# Swapping side chains on a nanobody against a nucleotidyltransferase domain protein

The target is a nucleotidyltransferase domain-containing protein from a Gammaproteobacteria bacterium: MFSPYRRQLLARLLLRPDEQFHVRELARMTGISAGSLHRELKAMSESGLLLREKIGQQVFYRADTQCTIYAELAAIFRKTLGLAYLLRNALSGIAGKIQLAFVFGSMASGRQNPGSDIDVCVLGDVSLLEVVKALSTVQETLGREINPVVMTTRKFADQSAKQDRFVTRVASEPKVFVNGNEHDFAKLVEDRTTG

The starting binder is a 125-residue nanobody: QVQLVESGGGSVQAGGSLRLSCAASGQSLFDYAWGWFRQAPGKEREGVAALDPIDGSTYYADSVKGRFTVSLDNAKNTVYLQMNSLKPEDTALYYCAASRSFIKRLLKPERYNYWGQGTQVTVSA

Computed backbone of the complex, before any changes:
């Protein structure tokens, strides 16, 4: 199970195993708070996923490629990023109508199993029919059902302000962005909530 | 080790479009940062576009912003440069490049360890 913070950190660390990263760099790249970052890095280092090295007064982290499951984990992250780019390419013909798109559910959390569907949220001035048509070739390519949720950004923001169960759940769970990014998502949700 | 082969170059009239492809073999696209560079005769190699596949961030030279788009297709293990609204000053030999490390300034050629052989783009007035 991957927390939103753990997923972001692991993608950077596992897919750049020749790099060592200072904590400050990881914070800048991911936007993770210093406290959460220290907790996640510590946990991953203690589990054997990361090597911690002190060089002078600075602490650096890197992937431990000798970790028994390193290759499998790296492959999982390549597949999820690869899925995001497949979906982006499929949506390219309607991308001008899309404000945000992301994978959520089991595929985004790393809890997928062989039969798992792909849950995709598409926010924009686009119809469900347009999205289903665009994604049909990806569904065939992957041999998995794709379950799109399609609405306008205004409707999503209004539902967020009303504490809608779907929107509240999606806001708190891991996402793999297809169009847009975490910052764009946060603006949409936070504009409607009390800070 | 990644091996890179560019294609899609050619001659077009000003205002036209071309799409350059960089086929990567041997490694996953997600193991590298990707850059497109160009070199006109008598000039130094300059960065055109770059992509960080982990978060999808893209970077462009000011001279091509709004006209060029870098992307990737994981199914084909290929990186693309879509070039629209081409101008005669875009005439150059275009290179695809890959880097294992790209914390900063992905448009600098010294950041890149692996290079293709280049594909010529010629834009007539």
């Amino acid at each position: 199970m991957f927390s939103p913070y753990r997923r972001q950190l692991l993608a950077r660390l596992l897919l750049r195993p020749d790099e060592q990263f200072h904590v400050r760099e990881l914070a800048r790249m991911t936007g993770i708070s210093a406290g959460s970052l220290h907790r996640e890095l510590k946990a991953m280092s203690e589990s054997g996923l990361l090597l911690r090295e002190k060089i002078g007064q600075q602490v650096f982290y890197r992937a431990d490629t000798q970790c028994t499951i390193y290759a499998e984990l790296a492959a999982i992250f390549r597949k999820t990023l690869g899925l995001a780019y497949l979906l982006r390419n499929a949506l390219s013909g309607i991308a001008g109508k899309i404000q945000l798109a992301f994978v959520f559910g089991s595929m985004a959390s790393g809890r997928q199993n062989p039969g798992s569907d792909i849950d995709v949220c598409v926010l924009g001035d686009v119809s469900l029919l347009e999205v289903v048509k665009a994604l049909s070739t990806v569904q065939e390519t992957l041999g998995r059902e794709i379950n799109p949720v399609v609405m306008t950004t205004r409707k999503f923001a209004d539902q967020s302000a009303k504490q809608d169960r779907f929107v509240t759940r999606v806001a708190s769970e891991p996402k793999v962005f297809v169009n847009g990014n975490e910052h764009d998502f946060a603006k949409l949700v936070e504009d409607r909530t009390t800070g | 080790q990644v091996q890179l082969v560019e294609s899609g170059g050619g001659s077009v009239q000003a205002g036209g479009s071309l799409r350059l492809s960089c086929a990567a073999s041997g490694q996953s696209l997600f193991d590298y940062a990707w850059g497109w560079f160009r070199q006109a005769p008598g000039k130094e190699r300059e960065g055109v576009a770059a992509l960080d596949p982990i978060d999808g961030s893209t970077y462009y030279a000011d001279s091509v912003k709004g006209r060029f788009t870098v992307s990737l297709d994981n199914a084909k293990n290929t990186v693309y440069l879509q070039m629209n609204s081409l101008k005669p000053e875009d005439t150059a030999l275009y290179y695809c490049a890959a880097s294992r490390s790209f914390i900063k300034r992905l448009l600098k050629p010294e950041r890149y360890n692996y290079w293709g052989q280049g594909t010529q783009v010629t834009v007539s007035a």

The site combines a charged stretch of the target, including Arg12, Arg16, Asp18 and Glu19, with a helical surface carrying Arg78, Leu81, Gly82 and Tyr85. The nanobody meets it with its three binding loops, CDR1 to CDR3, and a little framework. Numbering is sequential along each chain and follows no antibody scheme.

All structures and effects on binding here are a prediction model's plausible guesses, not measurements. A script picks the swaps and makes each variant from the template, the best design so far.

## D31L and S99L

Predicted engagement of the target by the D31L/S99L variant wanes sharply. In the template, Asp31 of CDR1 forms a salt bridge with the target's Arg78, while Ser99 of CDR3 makes no lasting contact. Leucine cannot pair with a charge, but the variant has no reliable placement on the target, and either swap could be responsible. The starting design remains the template.

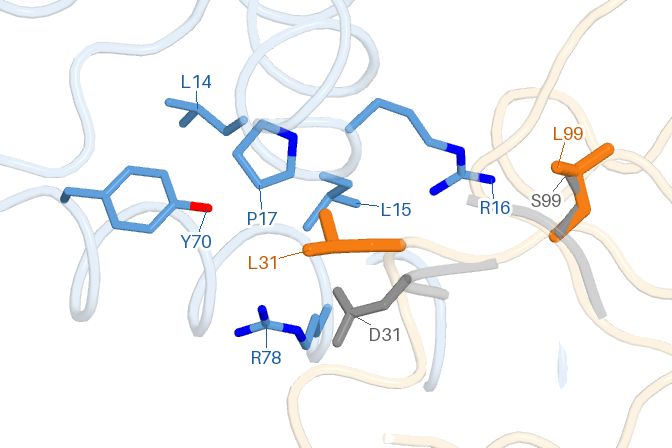
D31L and S99L overlaid on the earlier pose near target Leu15, Arg16 and Arg78, with old side chains gray, new ones orange and target residues blue. These views use one predicted model apiece and draw its polar contacts as dashes; the text counts only contacts that most of the models share.

## G56A and I103K

Modeling suggests that, with G56A and I103K, the binder gains affinity. Ile103 in CDR3 simply rests against the target's Glu19. Lysine keeps that contact, forms salt bridges with target Glu19 and Glu25, lies against Phe21 and hydrogen-bonds to the Gln20 backbone. Ala56 in CDR2 only grazes target Tyr85 and Arg88, so a positive charge meeting an acidic patch is the likelier explanation, though this pair cannot prove it. Both swaps enter the template.

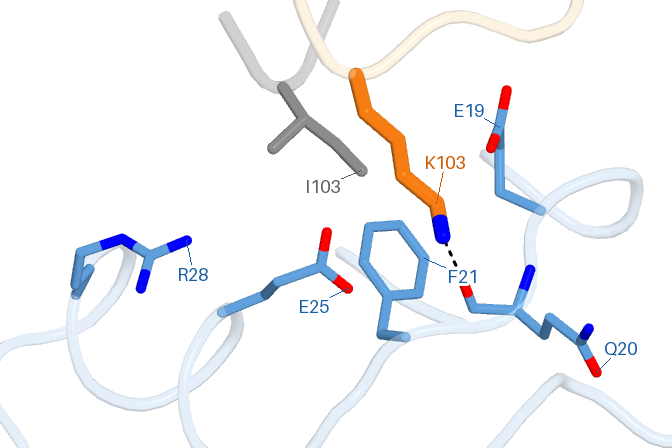
I103K beside target Glu19, Gln20, Phe21 and Glu25.

## I54P, A56G and S101G

The I54P/A56G/S101G variant is predicted to bind about as well as the template. In CDR2, Pro54 keeps isoleucine's contacts with target Leu15 and Arg16 but trades Ala11 and Arg12 for Leu81, and the Gly56 backbone hydrogen-bonds to target Arg88. In CDR3, Gly101 gives up serine's hydrogen bond to target Glu19. Gains and losses may cancel, and the template is unchanged.

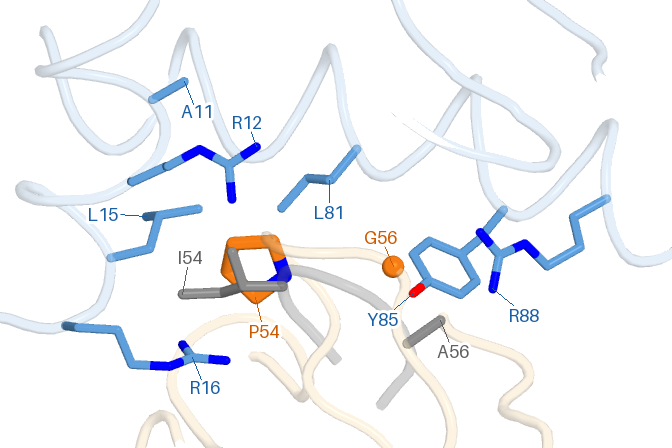
I54P and A56G with target Arg12, Leu15, Arg16, Leu81 and Arg88.

## F102S

Against the target, the F102S variant is predicted to perform far better than the template. Phe102 in CDR3 offers a backbone hydrogen bond to target Glu19, with no steady contact for its ring. Ser102 instead hydrogen-bonds to the target's Arg12 and Arg16, suggesting that a small polar group suits these arginines better than an aromatic one. The swap is carried forward.

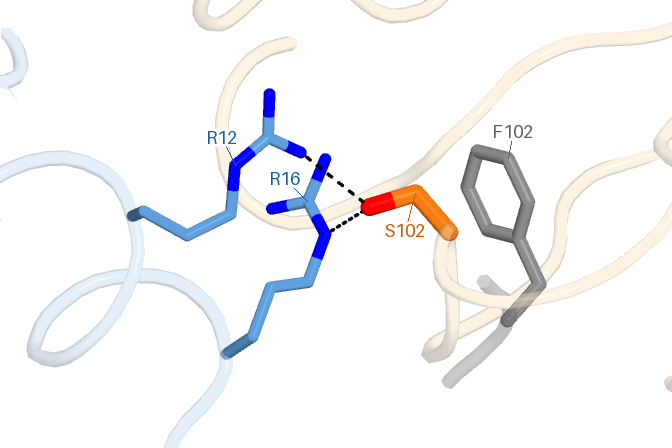
F102S with target Arg12 and Arg16, the old binder overlaid on the new pose.

## P53F and D55F

When P53F and D55F are introduced, the modelled complex is far weaker. In the template's CDR2, Pro53 sits against target Tyr85 and hydrogen-bonds to it through the backbone, while Asp55 pairs with target Arg12. Bulky rings may crowd or reshape this turn, but no dependable pose emerges to show it. Neither swap is kept.

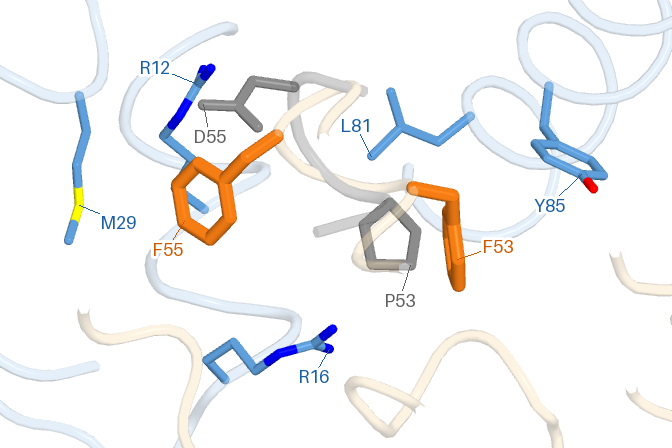
P53F and D55F near target Arg12, Arg16 and Tyr85.

## D31L

With D31L alone, computed engagement of the target wanes. The binder's Leu31 touches target Leu15 and Arg78, but aspartate's salt bridge to Arg78 is gone. The added nonpolar contact apparently does not repay the lost charge pair, and the template keeps Asp31.

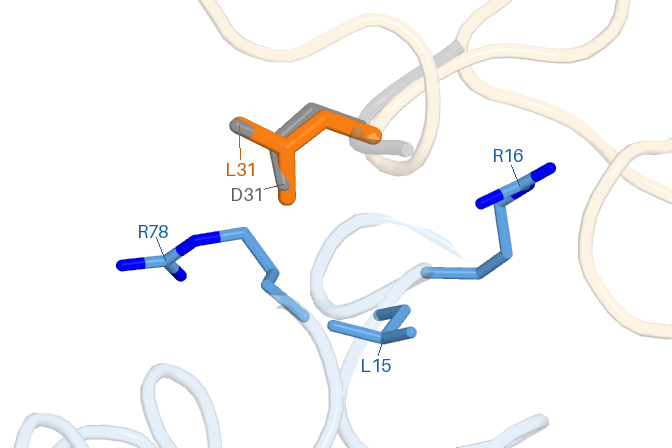
D31L with target Leu15, Arg16 and Arg78.

## L51W and K103F

Modeling suggests that L51W and K103F together cost the binder much of its affinity. Leu51 in CDR2 only brushes target Tyr85, whereas Lys103 bonds to target Glu25 and the Gln20 backbone. A phenylalanine side chain can make neither bond, and tryptophan may be too large for its place. With the variant's position uncertain, both ideas remain inferences. The template stands.

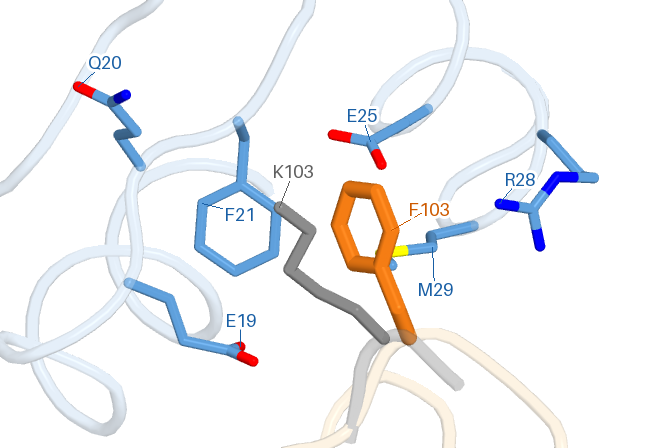
K103F overlaid on the earlier pose near target Glu19, Gln20, Phe21 and Glu25.

## A33E, D55S and R105S

The A33E/D55S/R105S variant is expected to bind the target better. Ala33 in CDR1 hardly reaches target Arg16, but Glu33 forms salt bridges with both Arg12 and Arg16. Meanwhile, the binder's Ser55 gives up aspartate's bridge to Arg12, and its Asp52 lets go of Arg16. CDR3 position 105 has no steady contact before or after.

An acid may be better placed at 33 than at 55, although this variant does not separate the swaps. All three join the template.

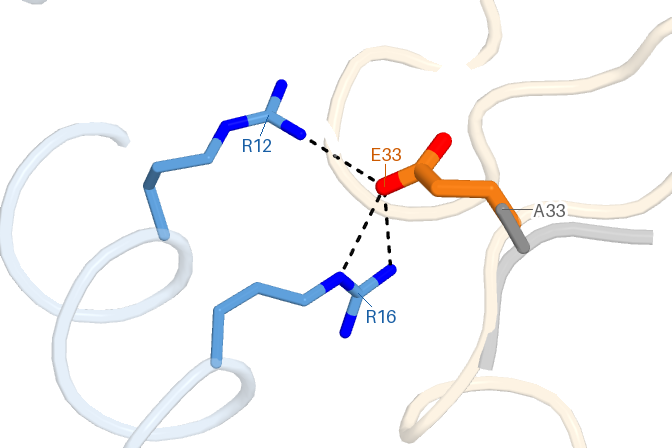
A33E with target Arg12 and Arg16.

## D52Q, I54V and A56D

The D52Q/I54V/A56D variant performs far worse than the template in the predictions. All three swaps lie in CDR2. Glutamine removes the charge that Asp52 pairs with target Arg12, valine shortens a side chain nestled against target Ala11, Arg12 and Leu15, and aspartate adds charge at the interface's edge. No convincing complex forms to tell these effects apart, and the swaps are dropped.

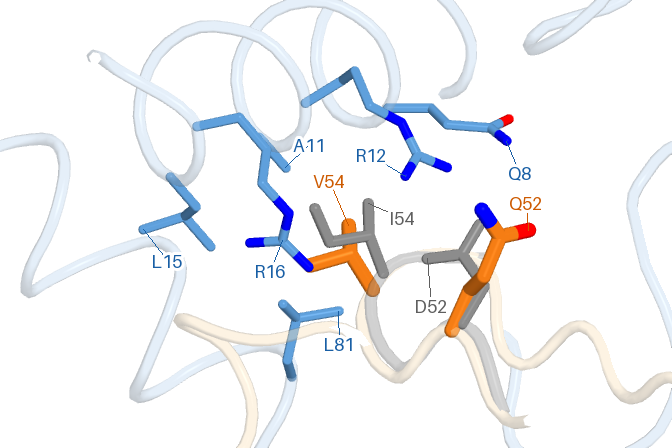
I54V and D52Q overlaid on the earlier pose near target Ala11, Arg12, Leu15 and Arg16.

## F30L, D31G and S101R

When F30L, D31G and S101R are introduced, the predicted complex is much weaker. In the template, CDR1's Phe30 covers target Leu81, Gly82 and Tyr85, Asp31 pairs with target Arg78, and Ser101 hydrogen-bonds to target Glu19. Removing ring, acid and hydroxyl together plausibly takes away too much, though the variant cannot be placed with confidence. The template stays.

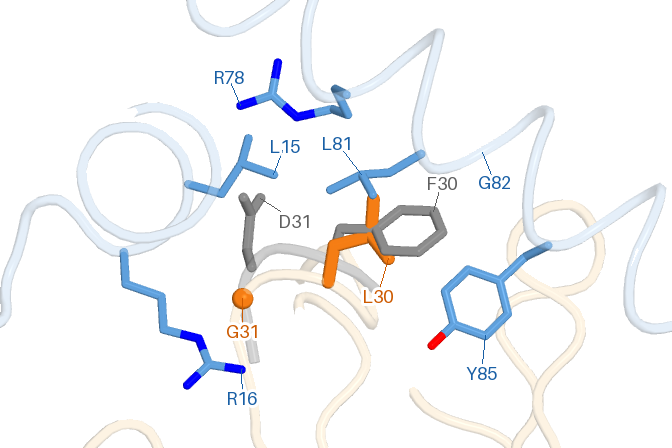
F30L and D31G near target Arg78, Leu81, Gly82 and Tyr85.

## D52T and S101G

Modelled engagement by the D52T/S101G variant falls steeply. Threonine cannot replace the salt bridge from the binder's Asp52 to target Arg12, and glycine lacks a side chain to offer target Glu19. S101G appears in an earlier, roughly neutral variant, so suspicion leans toward D52T, but there is no trustworthy pose to confirm it. Both are set aside.

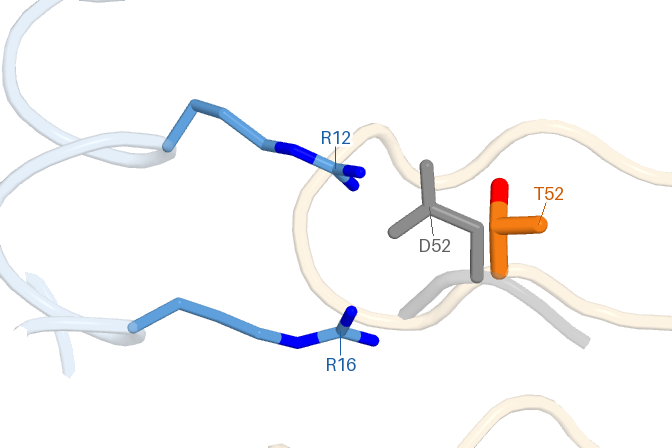
D52T with target Arg12 and Arg16.

## F30Y and S102G

Modeling suggests that, upon F30Y and S102G, the binder loses a great deal of affinity. Tyr30 touches target Leu15 and Leu81 but leaves Gly82 and Tyr85. Ser102, which in this template leans on target Arg12 and bonds through its backbone to Glu19, becomes a glycine with no steady contact.

The whole binder shifts, picking up contacts around target Tyr85 and Arg88 while breaking the bridges from its Asp31 to Arg78 and its Glu33 to Arg12. Either swap could cause the movement, and neither is retained.

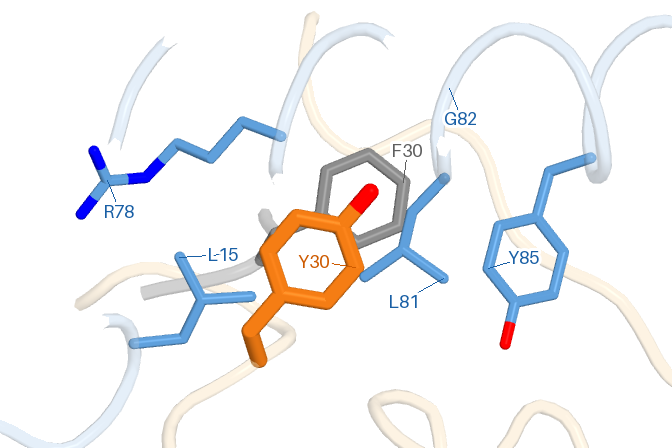
F30Y with target Leu15, Leu81, Gly82 and Tyr85.

## F30W, D31M and S55R

The F30W/D31M/S55R variant is predicted to bind far worse. On the binder, tryptophan enlarges the ring facing target Gly82, methionine removes the charge paired with target Arg78, and Arg55 puts a positive charge where serine skims target Arg12. Each could hurt, but without a credible pose the cause stays open. The template is unchanged.

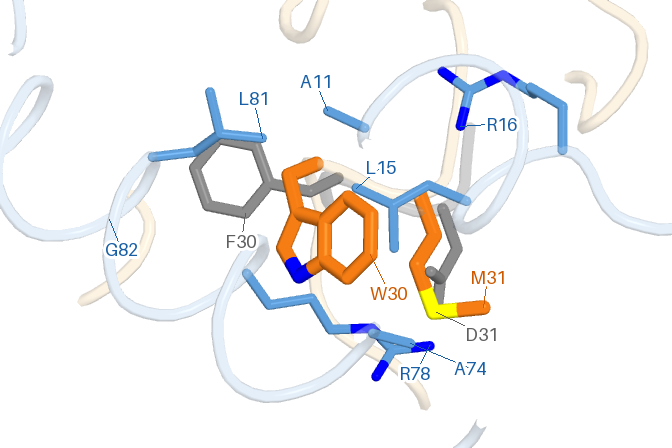
F30W and D31M overlaid on the earlier pose near target Leu15, Arg78, Leu81 and Gly82.

## S28E and F30V

Against the target, the S28E/F30V variant is computed to perform worse than the template. Glu28 in CDR1 makes fuller contact with target Arg78 than serine does, yet forms no salt bridge. Val30 keeps the backbone hydrogen bond to target Arg16 and touches Arg78 and Leu81, but misses Gly82 and Tyr85. Valine seems too short to cover the helix as phenylalanine does. Neither swap goes forward.

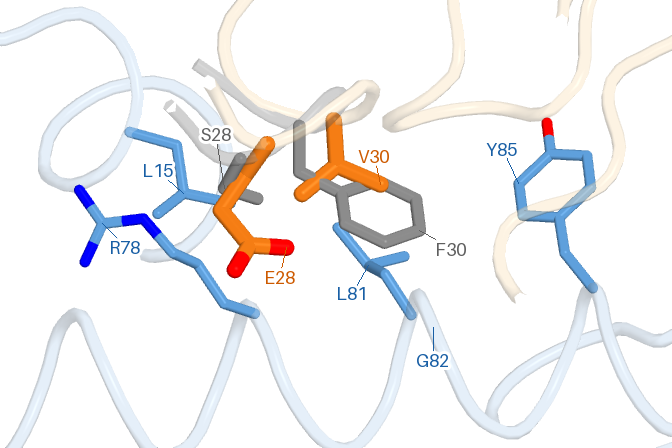
F30V and S28E with target Arg78, Leu81, Gly82 and Tyr85.

## K103T

When K103T is introduced, the modelled complex is far weaker. The binder's Lys103 engages target Glu19, Gln20 and Glu25, whereas threonine merely grazes target Arg28. The binder also shifts, losing even the bridge from its Asp31 to target Arg78. This single swap suggests that lysine's reach and charge help anchor the whole pose, and Lys103 stays.

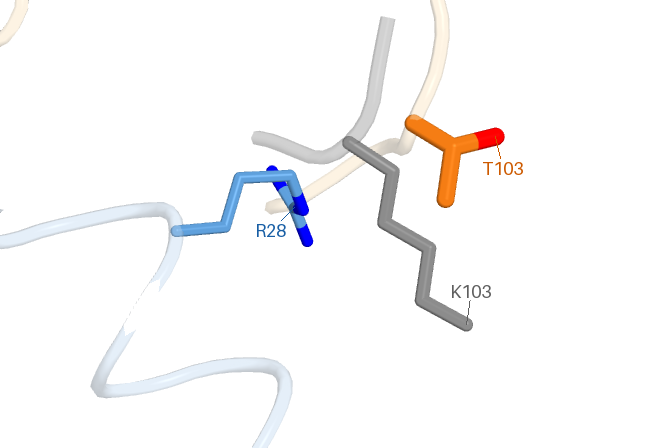
K103T with target Arg28, the old binder overlaid on the new pose.

## D52E and S102E

Predicted engagement by the D52E/S102E variant drops sharply. The binder's Glu52 bridges to target Arg16 as well as Arg12, but Glu102 lands near the like charge of target Glu25. The pose moves, and CDR1 loses contacts with target Gly82, Arg78 and Arg16. Repulsion at 102, the longer acid at 52, or both may outweigh the added salt bridge. The template holds.

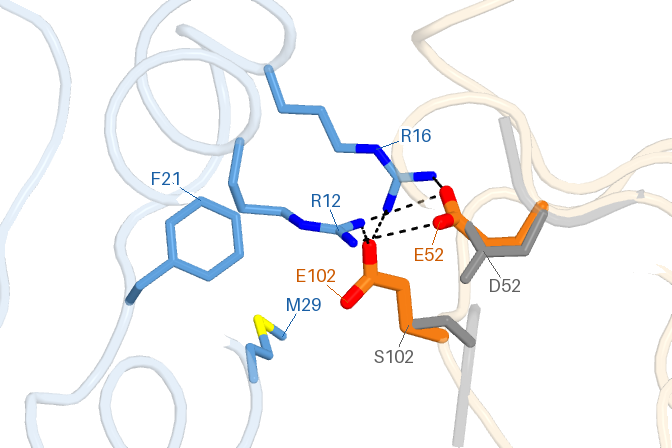
S102E and D52E with target Arg12, Arg16, Phe21 and Met29, the old binder overlaid on the new pose.

## E33I

Modeling suggests that E33I brings a large loss of affinity. The binder's Glu33 pairs with target Arg12 and Arg16, while isoleucine scarcely touches Arg16. Binder Asp52 regains its bridge to Arg16, apparently without making up the difference. This isolates Glu33 as important in the template, probably for its charge, and it is kept.

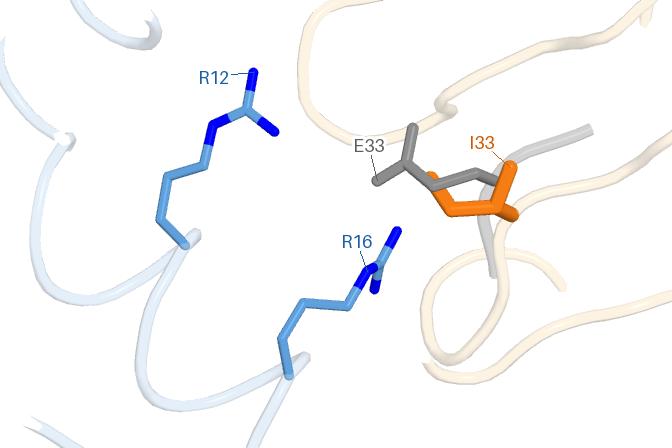
E33I with target Arg12 and Arg16.

## What this target wants from a binder

The best design carries A33E, D55S, G56A, F102S, I103K and R105S: QVQLVESGGGSVQAGGSLRLSCAASGQSLFDYEWGWFRQAPGKEREGVAALDPISASTYYADSVKGRFTVSLDNAKNTVYLQMNSLKPEDTALYYCAASRSSKKSLLKPERYNYWGQGTQVTVSA

It is predicted to bind far better than the starting nanobody, with a confidently modelled interface.

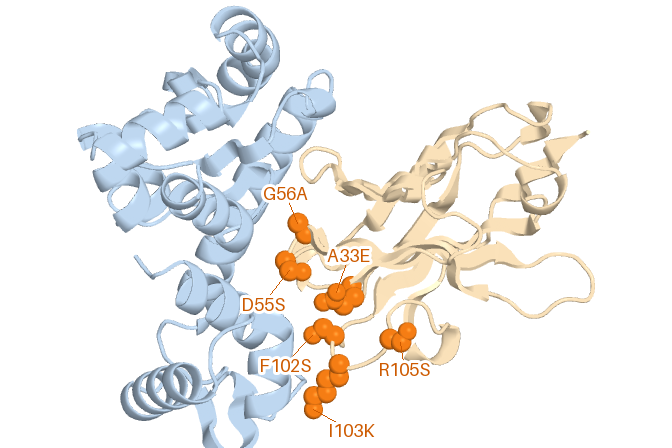
The final complex, with the target pale blue, the binder pale orange and side chains that differ from the start as orange spheres.

The predictions favor well-placed opposite charges. On the binder, that means Glu33 facing target Arg12 and Arg16, Asp31 facing target Arg78, and a long, positive Lys103 reaching target Glu19 and Glu25. Single swaps support each. Binder Asp52 also seems worth keeping beside target Arg12, though that evidence comes only from combined swaps.

They also favor a small, polar serine at binder position 102 and, less certainly, phenylalanine at 30 against target Leu81, Gly82 and Tyr85. The binder's Ile54 and framework Leu72 add nonpolar contact, while its Arg100 and Ser101 meet target Asp18 and Glu19.

The predictions argue against trading the key charges for hydrophobic or short neutral side chains. More tentatively, they discourage bulky aromatics in CDR2 and an acid near target Glu25. A new contact is best judged alongside what happens elsewhere, since local gains can accompany a shifted pose and much weaker predicted binding.